Designing a minibinder against a Micromonosporaceae N-acetyltransferase

The chemical problem at this site on a Micromonosporaceae N-acetyltransferase is how to hold a surface made mostly of loops. One stretch is rich in aromatic rings, and another mixes threonines, prolines, isoleucines and arginines. A binder has to cover nonpolar side chains while accommodating the charges and backbone polar groups between them. Ours starts as an 87-residue helical minibinder. All structures and outcomes here come from computation, and none has been measured by experiment.

Target sequence: MHRHEEGFELDSDLSRLDLDLVERWLAVESYWAFGRPRAQIERSLANSTVYGLYNDLGFQVGLFRVVTDRATFAWLCDVFIAHDYRGRGLAQWALAQIREDLYELGVYRIILVTQDAHGVYAKAGFTPLTEPEKMMILTTPRIRPPA

Starting binder: PSEEEVREVLEAAYEYLLEVKKEAEGLSPEERVKVYIEGFVEARGNLEWARDHGLDVSEYVERYARLADEYPELKEVPERAFYPFLR

Folding the sequences together gives this model.
Amino acid sequence: MHRHEEGFELDSDLSRLDLDLVERWLAVESYWAFGRPRAQIERSLANSTVYGLYNDLGFQVGLFRVVTDRATFAWLCDVFIAHDYRGRGLAQWALAQIREDLYELGVYRIILVTQDAHGVYAKAGFTPLTEPEKMMILTTPRIRPPA
Amino acid sequence: PSEEEVREVLEAAYEYLLEVKKEAEGLSPEERVKVYIEGFVEARGNLEWARDHGLDVSEYVERYARLADEYPELKEVPERAFYPFLR
């Protein structure tokens, strides 16, 4: 757990998460996770390192999900901060703490995908890929034709 | 996969959405929104797969989206569900 000098806390304890709030942020308010089922949200949280950001009253005001093996790789996703808490440097502070936690585990590489927040992540030290062609994807159709 | 196989996958998603539409005819407006969101998000997976295999999916995106046209409560659902394809 990390403590900000203004009383915010960043904590990876899953039991502190407000799951109804997280569901609203991801499935209803976000563009990238719109329509994500509650069961899928819960499964993703249970299989990730997930940070809640909490204000000085203990209410959850942010979410950061890290998909990682805690040894070689990390993928940052599902980053959401409550609207009233944006523009205050909290994302940059939180990402610095997450980077240090991962560094202590020997994880030196964090990858993310963003449509419109490049400036936020640049301030936190992220850069565009220099060789994006090295990234490959394999997808599977979710609905298959009858046999 | 061949282009024909890719198109077959997109047709399967359309057939799936026709079943979603039929199911939704008997639902309240609130329940109908939920069923369409789930259905469109599922069908988006097929659109993404087909695009990754080189097919221009724009006509299928439009065909899928039109299945929501008759219900005013669904007006924003296709845009939100298919956002990567409707820009």

Each variant is built on, and compared with, the current lead, which is initially the starting design. Changes are always made in the binder.

1. Glu8→Gln/Arg80→Tyr alters both ends of the chain. Glu8, in helix 1, grazes target Pro145, while Arg80, in helix 4, hydrogen-bonds to the backbone of target Val28 and Ser30 and rests against Phe34. Our model suggests that the pair severely hinders recognition of the target, and it is dropped. No reliable bound arrangement emerges. Losing the arginine's hydrogen bonds is the obvious suspect, but this variant cannot separate the two changes.

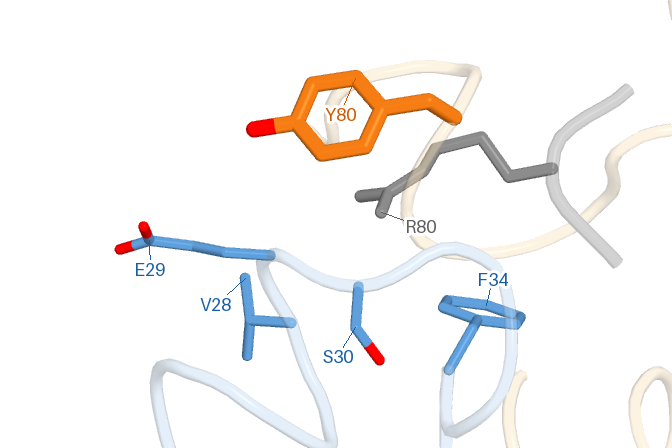
Arg80→Tyr near target Val28, Glu29, Ser30 and Phe34, with the old side chain in gray, the new one in orange and target residues in blue. Only one of the repeated predictions is pictured each time, with dashes for its possible hydrogen bonds; some don't hold up in repeat predictions, and the text doesn't count them.

2. Val35→Lys replaces a helix 2 residue that has no persistent contact with the target. The mutation is predicted to boost affinity, and this variant becomes the current lead. The lysine makes no persistent contact either, so the interface does not explain the gain. Lysine suits a helix better than β-branched valine does, which could help indirectly.

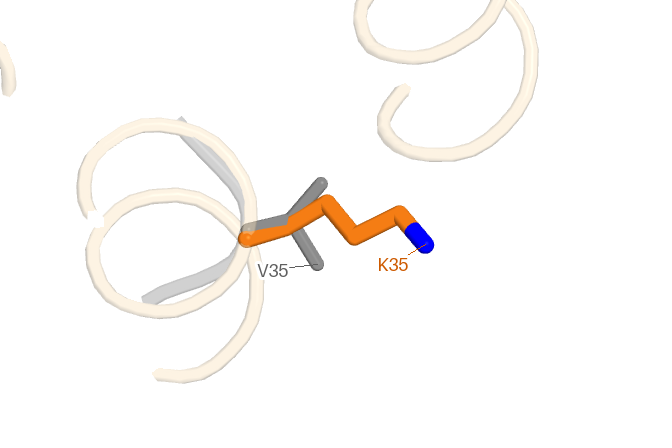
Val35→Lys, with no target residue near enough to be shown.

3. Trp49→Tyr/Arg80→Leu changes the helix 2 tryptophan that lies across target Thr139, Thr140 and Pro141, along with the arginine that bonds to the target's backbone. For this binder, the combination is expected to hinder binding badly, and the lead stands. The model cannot place the variant with confidence. Tyrosine keeps a ring at 49, whereas leucine has no side-chain donor to offer at 80, so I suspect the latter, though neither change is isolated.

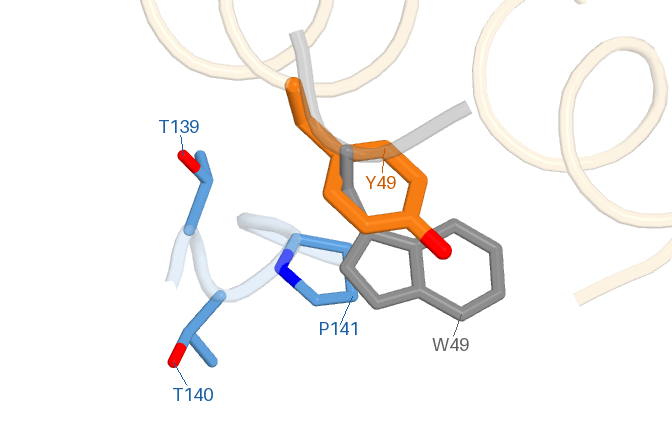
Trp49→Tyr beside target Thr139, Thr140 and Pro141.

4. Tyr16→Leu/Glu42→Asp shortens two side chains that touch target Ile143. In the current lead, Glu42 also lies against target Arg142 and forms a salt bridge with it. As I read the prediction, this is a loss for binding, and we keep neither change. Leu16 still meets Ile143, and Asp42 retains the salt bridge but no longer reaches the isoleucine. Binder Val9 and Ala12 give up contacts with target Pro141 and Pro145, respectively, and move onto Ile143. The shorter pair apparently lets the loop settle less favorably.

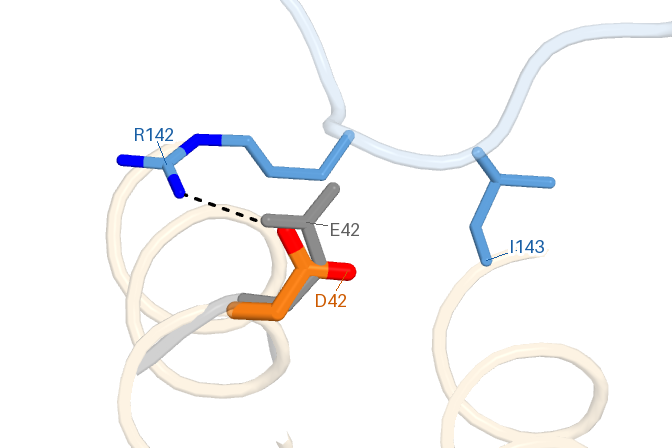
Glu42→Asp next to target Arg142 and Ile143.

5. Arg80→Tyr, on its own, replaces the side chain that touches target Phe34 and bonds to Val28 and Ser30. In predicted binding, it leaves the binder far inferior to the current lead, and it is discarded. Again there is no dependable model of the complex, so this change could account for variant 1 by itself. A long, flexible arginine can presumably deliver its donors to backbone carbonyls in a way that a rigid phenol cannot.

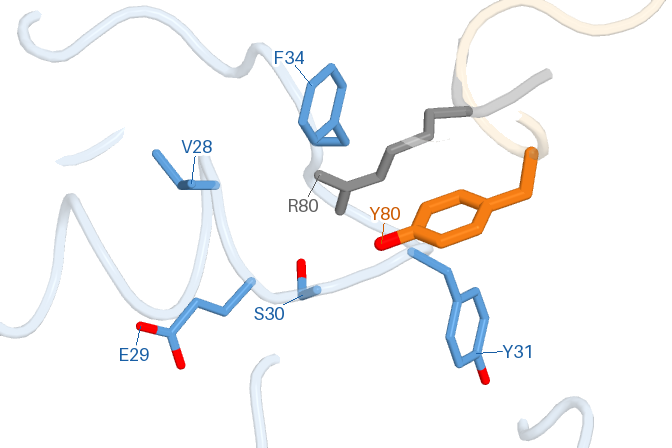
Arg80→Tyr with target Val28, Glu29, Ser30, Tyr31 and Phe34.

6. Ala81→Gly removes a helix 4 methyl group that sits against target Phe34. Our model suggests that this greatly weakens recognition, so alanine stays. Glycine only skims the ring. Binder Val41 picks up target Gly35, but Tyr83 loses target Tyr31 and Glu42 no longer packs against Arg142. The methyl probably fills a small space beside Phe34, and glycine may also loosen the helix.

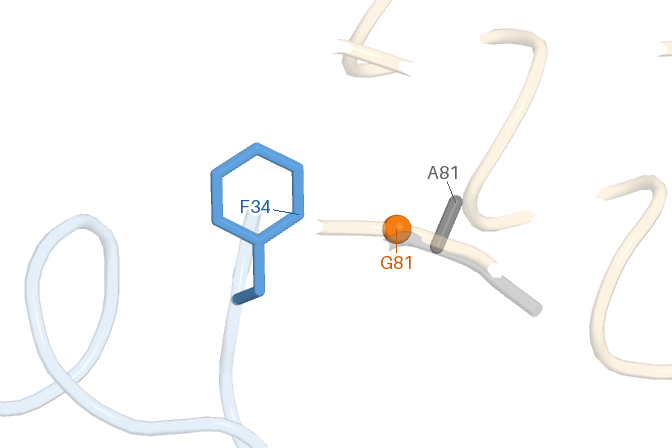
Ala81→Gly beside target Phe34.

7. Glu8→Gly/Tyr83→Trp changes the glutamate that brushes target Pro145 and the helix 4 tyrosine that lies against target Tyr31 and Gln115. The double mutation compromises computed affinity and is not kept. Trp83 holds both partners, adds Trp32 and hydrogen-bonds to the backbone of Tyr31, while Gly8 has no steady contact and Glu42 loses Ile143. Richer local contacts do not guarantee a better design. Either glycine in helix 1 or the larger ring could carry the cost.

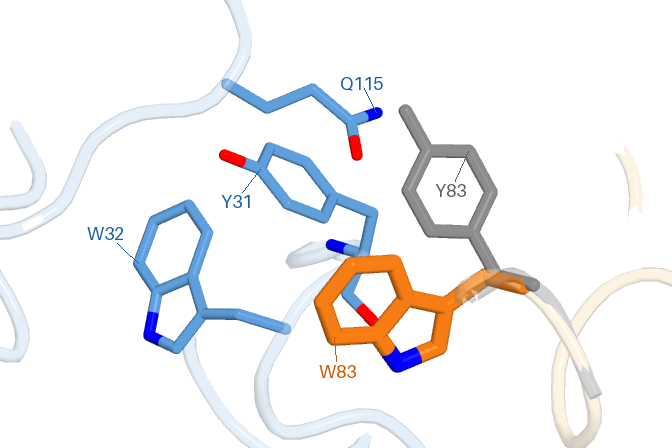
Tyr83→Trp among target Tyr31, Trp32 and Gln115.

8. Tyr83→His puts a smaller, more polar ring in place of the one touching target Tyr31 and Gln115. For this binder, the change is predicted to hinder binding greatly, and the lead is unchanged. Histidine hardly reaches Tyr31 and loses Gln115. Farther away, binder Glu42 leaves Ile143 and Asp52 loses its hydrogen bond to target Thr139. I infer that the tyrosine's broader face helps seat the whole binder.

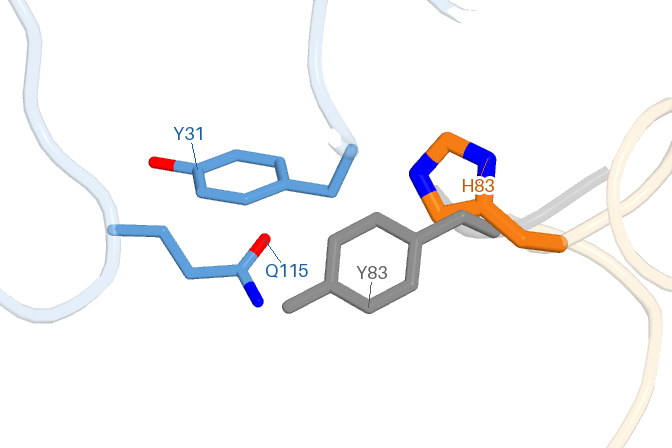
Tyr83→His with target Tyr31 and Gln115.

9. Asn46→Tyr replaces a helix 2 residue that nestles against target Pro141 and Ile143 and hydrogen-bonds to the backbone of Arg142 and Ile143. The way I see the model, this is a heavy loss for binding, and we retain asparagine. No convincing docked structure results. A compact amide can both donate to and accept from an exposed backbone, and tyrosine is probably too bulky and wrongly shaped to do that here.

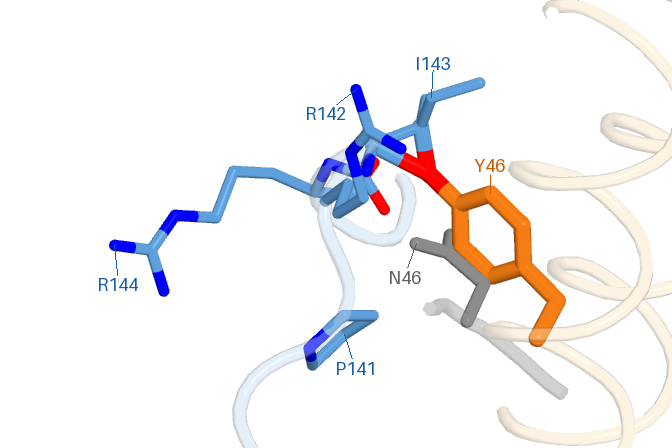
Asn46→Tyr alongside target Pro141, Arg142, Ile143 and Arg144.

10. Trp49→Phe/Phe85→Val trims the ring over target Thr139, Thr140 and Pro141, and a helix 4 residue with no lasting target contact. In modelled binding, the pair makes the binder superior to the current lead, and both changes are carried forward. Phe49 covers the same residues, Val85 stays out of the interface, and binder Val41 now meets target Gly35. The smaller ring may fit more comfortably, but this variant alone cannot assign the credit.

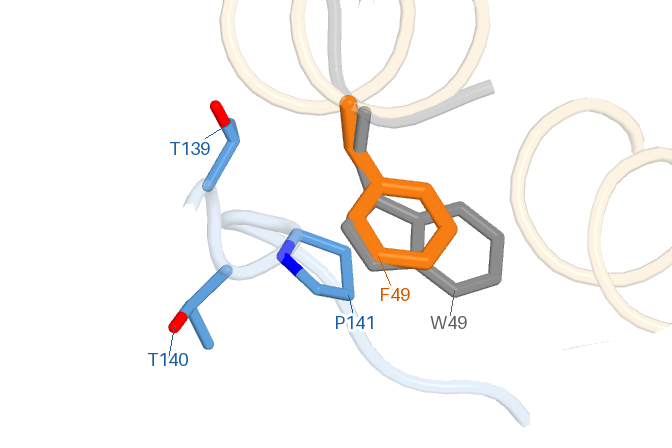
Trp49→Phe over target Thr139, Thr140 and Pro141.

11. Tyr83→Met substitutes a flexible chain for the ring, which in the current lead rests on target Tyr31. Our model suggests that recognition suffers severely, and the change is rejected. Methionine finds no stable contact with the target. Taken with the histidine result, this implies that neither hydrophobicity nor just any ring is sufficient, and that tyrosine's size and shape matter.

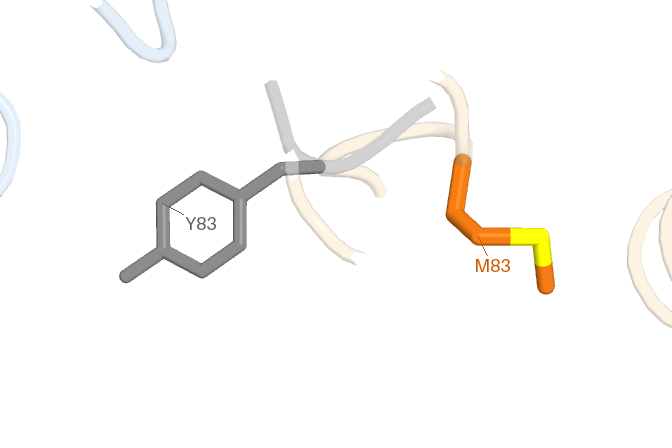
Tyr83→Met, with the old binder superimposed on the new pose and no target residue close enough to be drawn.

12. Ala13→Val/Val41→Ala enlarges a helix 1 residue at the fringe of target Ile143 and shrinks the helix 2 residue touching target Gly35. These mutations are predicted to cut affinity sharply, and both are dropped. Each new residue keeps much the same contact. Binder Arg44 gains a hydrogen bond to the backbone of target Phe34, while Arg80 loses its bond to Ser30. That exchange hints at a shifted binder, but does not readily explain so large a loss.

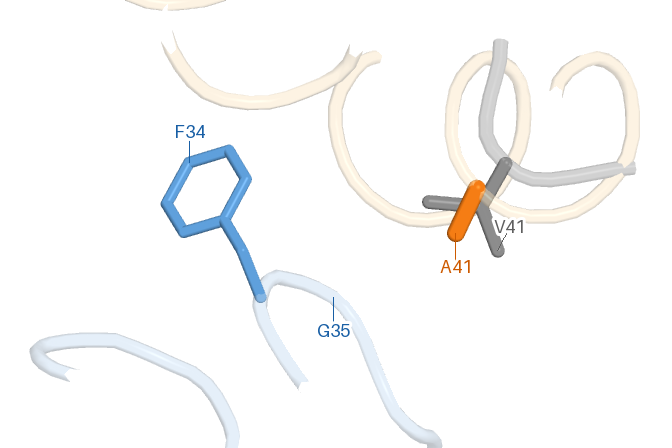
Val41→Ala near target Phe34 and Gly35.

13. Ala12→Leu/Arg80→Trp changes the alanine against target Pro145 and the arginine bonded to target Val28 and Ser30. For this binder, the pair is expected to hinder binding severely, so the lead stays. Leu12 still touches Pro145, and Trp80 lies against Tyr31 and Phe34 without the backbone bonds. Binder Arg44 gains a bond to the Phe34 backbone, but Val9 loses Pro145 and Glu42 stops packing against Arg142. Leucine may contribute, yet the result fits the earlier ones at 80, where nothing tried appears to replace arginine's polar anchoring.

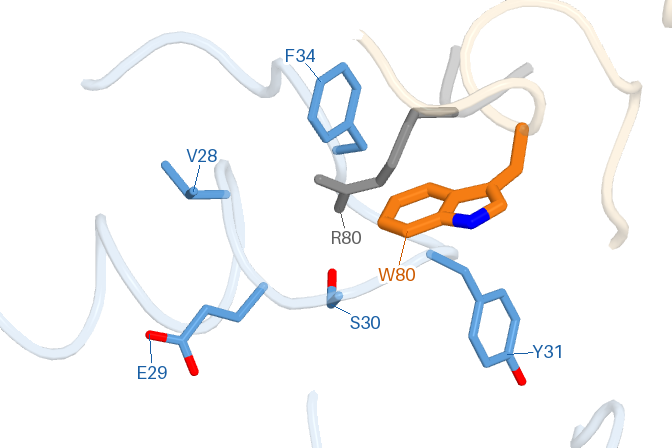
Arg80→Trp with target Val28, Glu29, Ser30, Tyr31 and Phe34.

14. Phe49→Trp restores the original ring over target Thr139, Thr140 and Pro141 while leaving Val85 in place. I read this as a predicted loss for binding, and phenylalanine remains. Tryptophan touches the same residues, so the contacts do not reveal why, though its extra bulk may fit less well. The reversal does isolate position 49, supporting a real contribution from phenylalanine in variant 10.

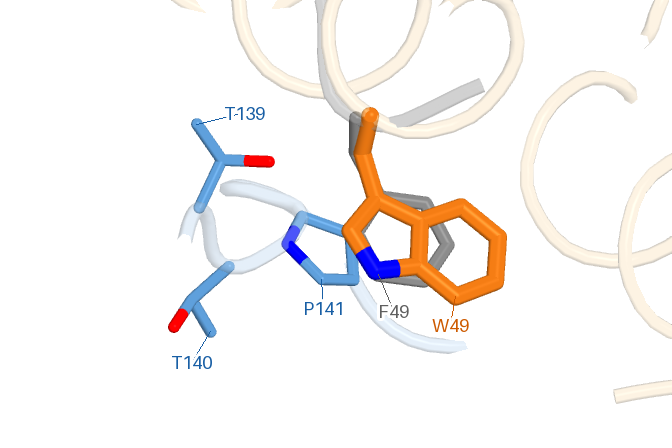
Phe49→Trp over target Thr139, Thr140 and Pro141.

15. Phe49→Gln exchanges the ring covering that same stretch for a polar amide. In computed binding, the variant falls far below the current lead and is set aside. Glutamine reaches only Thr139, and binder Arg80 loses its bond to target Ser30. The threonines and proline seem to need a flat nonpolar face, with phenylalanine providing enough of one and tryptophan more than is useful.

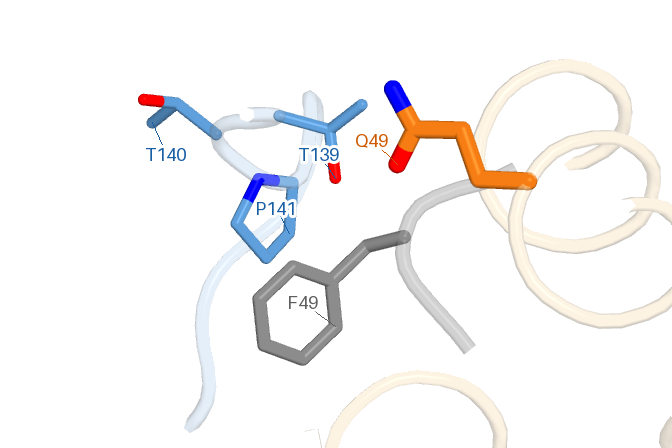
Phe49→Gln beside target Thr139, Thr140 and Pro141.

16. Ala81→Met lengthens the small side chain against target Phe34. Our model suggests that this hinders recognition, and it is not adopted. Methionine still touches Phe34, but binder Ile37 loses that ring, Tyr83 loses Tyr31, and Glu42 no longer packs against Arg142. The longer chain probably props the surfaces apart. With glycine also disfavored, a methyl looks about the right size.

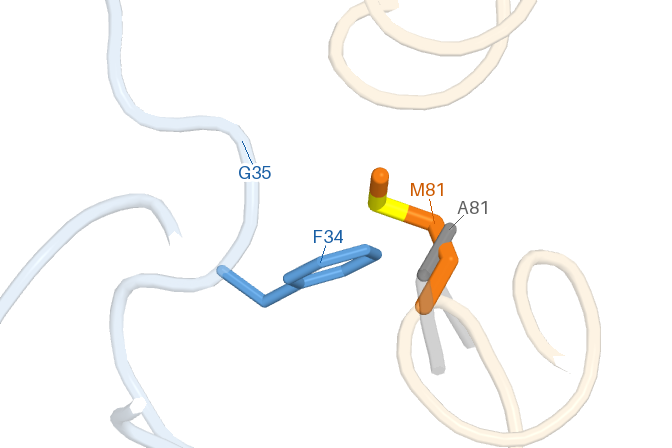
Ala81→Met near target Phe34 and Gly35.

17. Val41→Trp/Arg87→Asn changes the valine on target Gly35 and the C-terminal arginine, which lies against target Gln115. The double mutation is predicted to boost affinity, giving a new current lead. Trp41 spreads across target Ala33, Phe34, Gly35, Arg36 and Pro37 and reaches Arg142, while Asn87 only brushes Gln115. Binder Arg44 gains a hydrogen bond to the Trp32 backbone, although Glu42 loses its packing against Arg142 and Ile143, and Arg80 its bond to Ser30. An indole bridging the two loops is the likeliest benefit, since Gly35 has no side chain to obstruct it, but the changes are not tested separately.

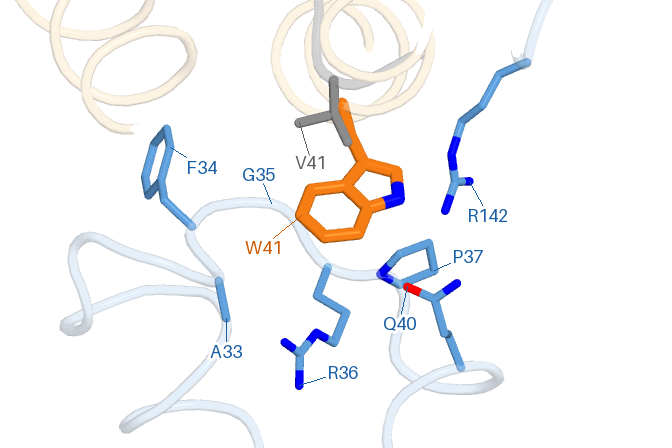
Val41→Trp among target Ala33, Phe34, Gly35, Arg36, Pro37, Gln40 and Arg142.

18. His53→Asn/Pro84→Tyr replaces a helix 2 histidine just within reach of target Thr139 and a helix 4 proline that skims target Tyr31 and Trp32. For this binder, the pair is expected to help binding, and both changes are kept. Asn53 has no steady target contact, while Tyr84 settles against both aromatic rings. That packing plausibly supplies the gain, perhaps aided by removing a proline from a helix, though a contribution from Asn53 cannot be excluded.

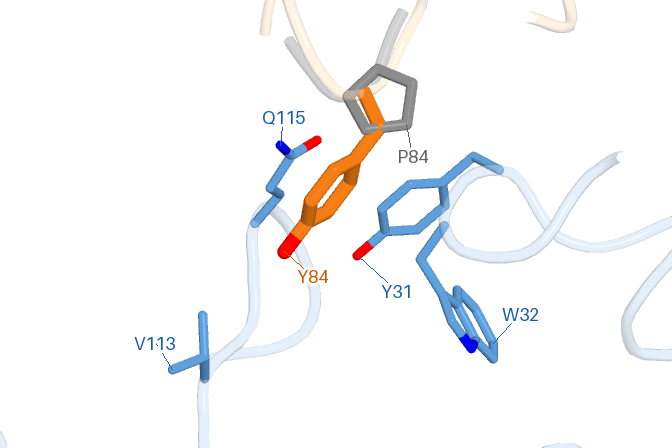
Pro84→Tyr with target Tyr31, Trp32, Val113 and Gln115.

Variant 18 is the best design overall. It carries Val35→Lys/Val41→Trp/Trp49→Phe/His53→Asn/Pro84→Tyr/Phe85→Val/Arg87→Asn, its interface is modelled with confidence, and it is predicted to bind far better than the starting design.

Final binder: PSEEEVREVLEAAYEYLLEVKKEAEGLSPEERVKKYIEGFWEARGNLEFARDNGLDVSEYVERYARLADEYPELKEVPERAFYYVLN

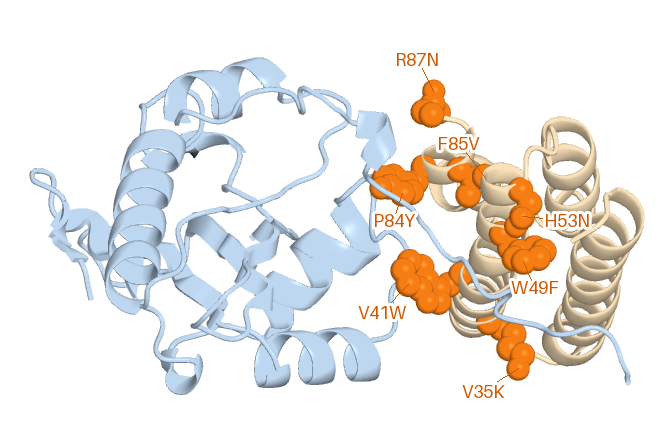
The whole final complex, with the target in pale blue, the binder in pale orange and side chains that differ from the start as orange spheres.

For this target, the predictions favor a binder that grips both loops by combining backbone hydrogen bonds with closely fitted nonpolar surfaces. The key polar anchors are binder Arg80, bonded to the target backbone at Val28, and Asn46, bonded at Arg142 and Ile143. In the final model they are supported by Arg44 at the Trp32 backbone, Asp52 at Thr139 and a salt bridge from Glu48 to Arg142, although Arg44 also sits close to that like charge.

The preferred packing is phenylalanine at binder position 49 over target Thr139 to Pro141, tyrosine at 83 against Tyr31, and alanine at 81 beside Ile37 on Phe34. Large aromatics at 41 and 84 also appear favorable, the first spanning the loops and the second covering Tyr31 and Trp32, though each arrives with a second change. Binder Val9, Ala12 and Tyr16 cover the target's Pro141 to Pro145 stretch.

The predictions argue against trading either polar anchor for a ring, going smaller or larger at 81, putting histidine or methionine at 83, and using glutamine or tryptophan at 49. Added bulk appears useful only where there is room for it and the existing grip largely survives.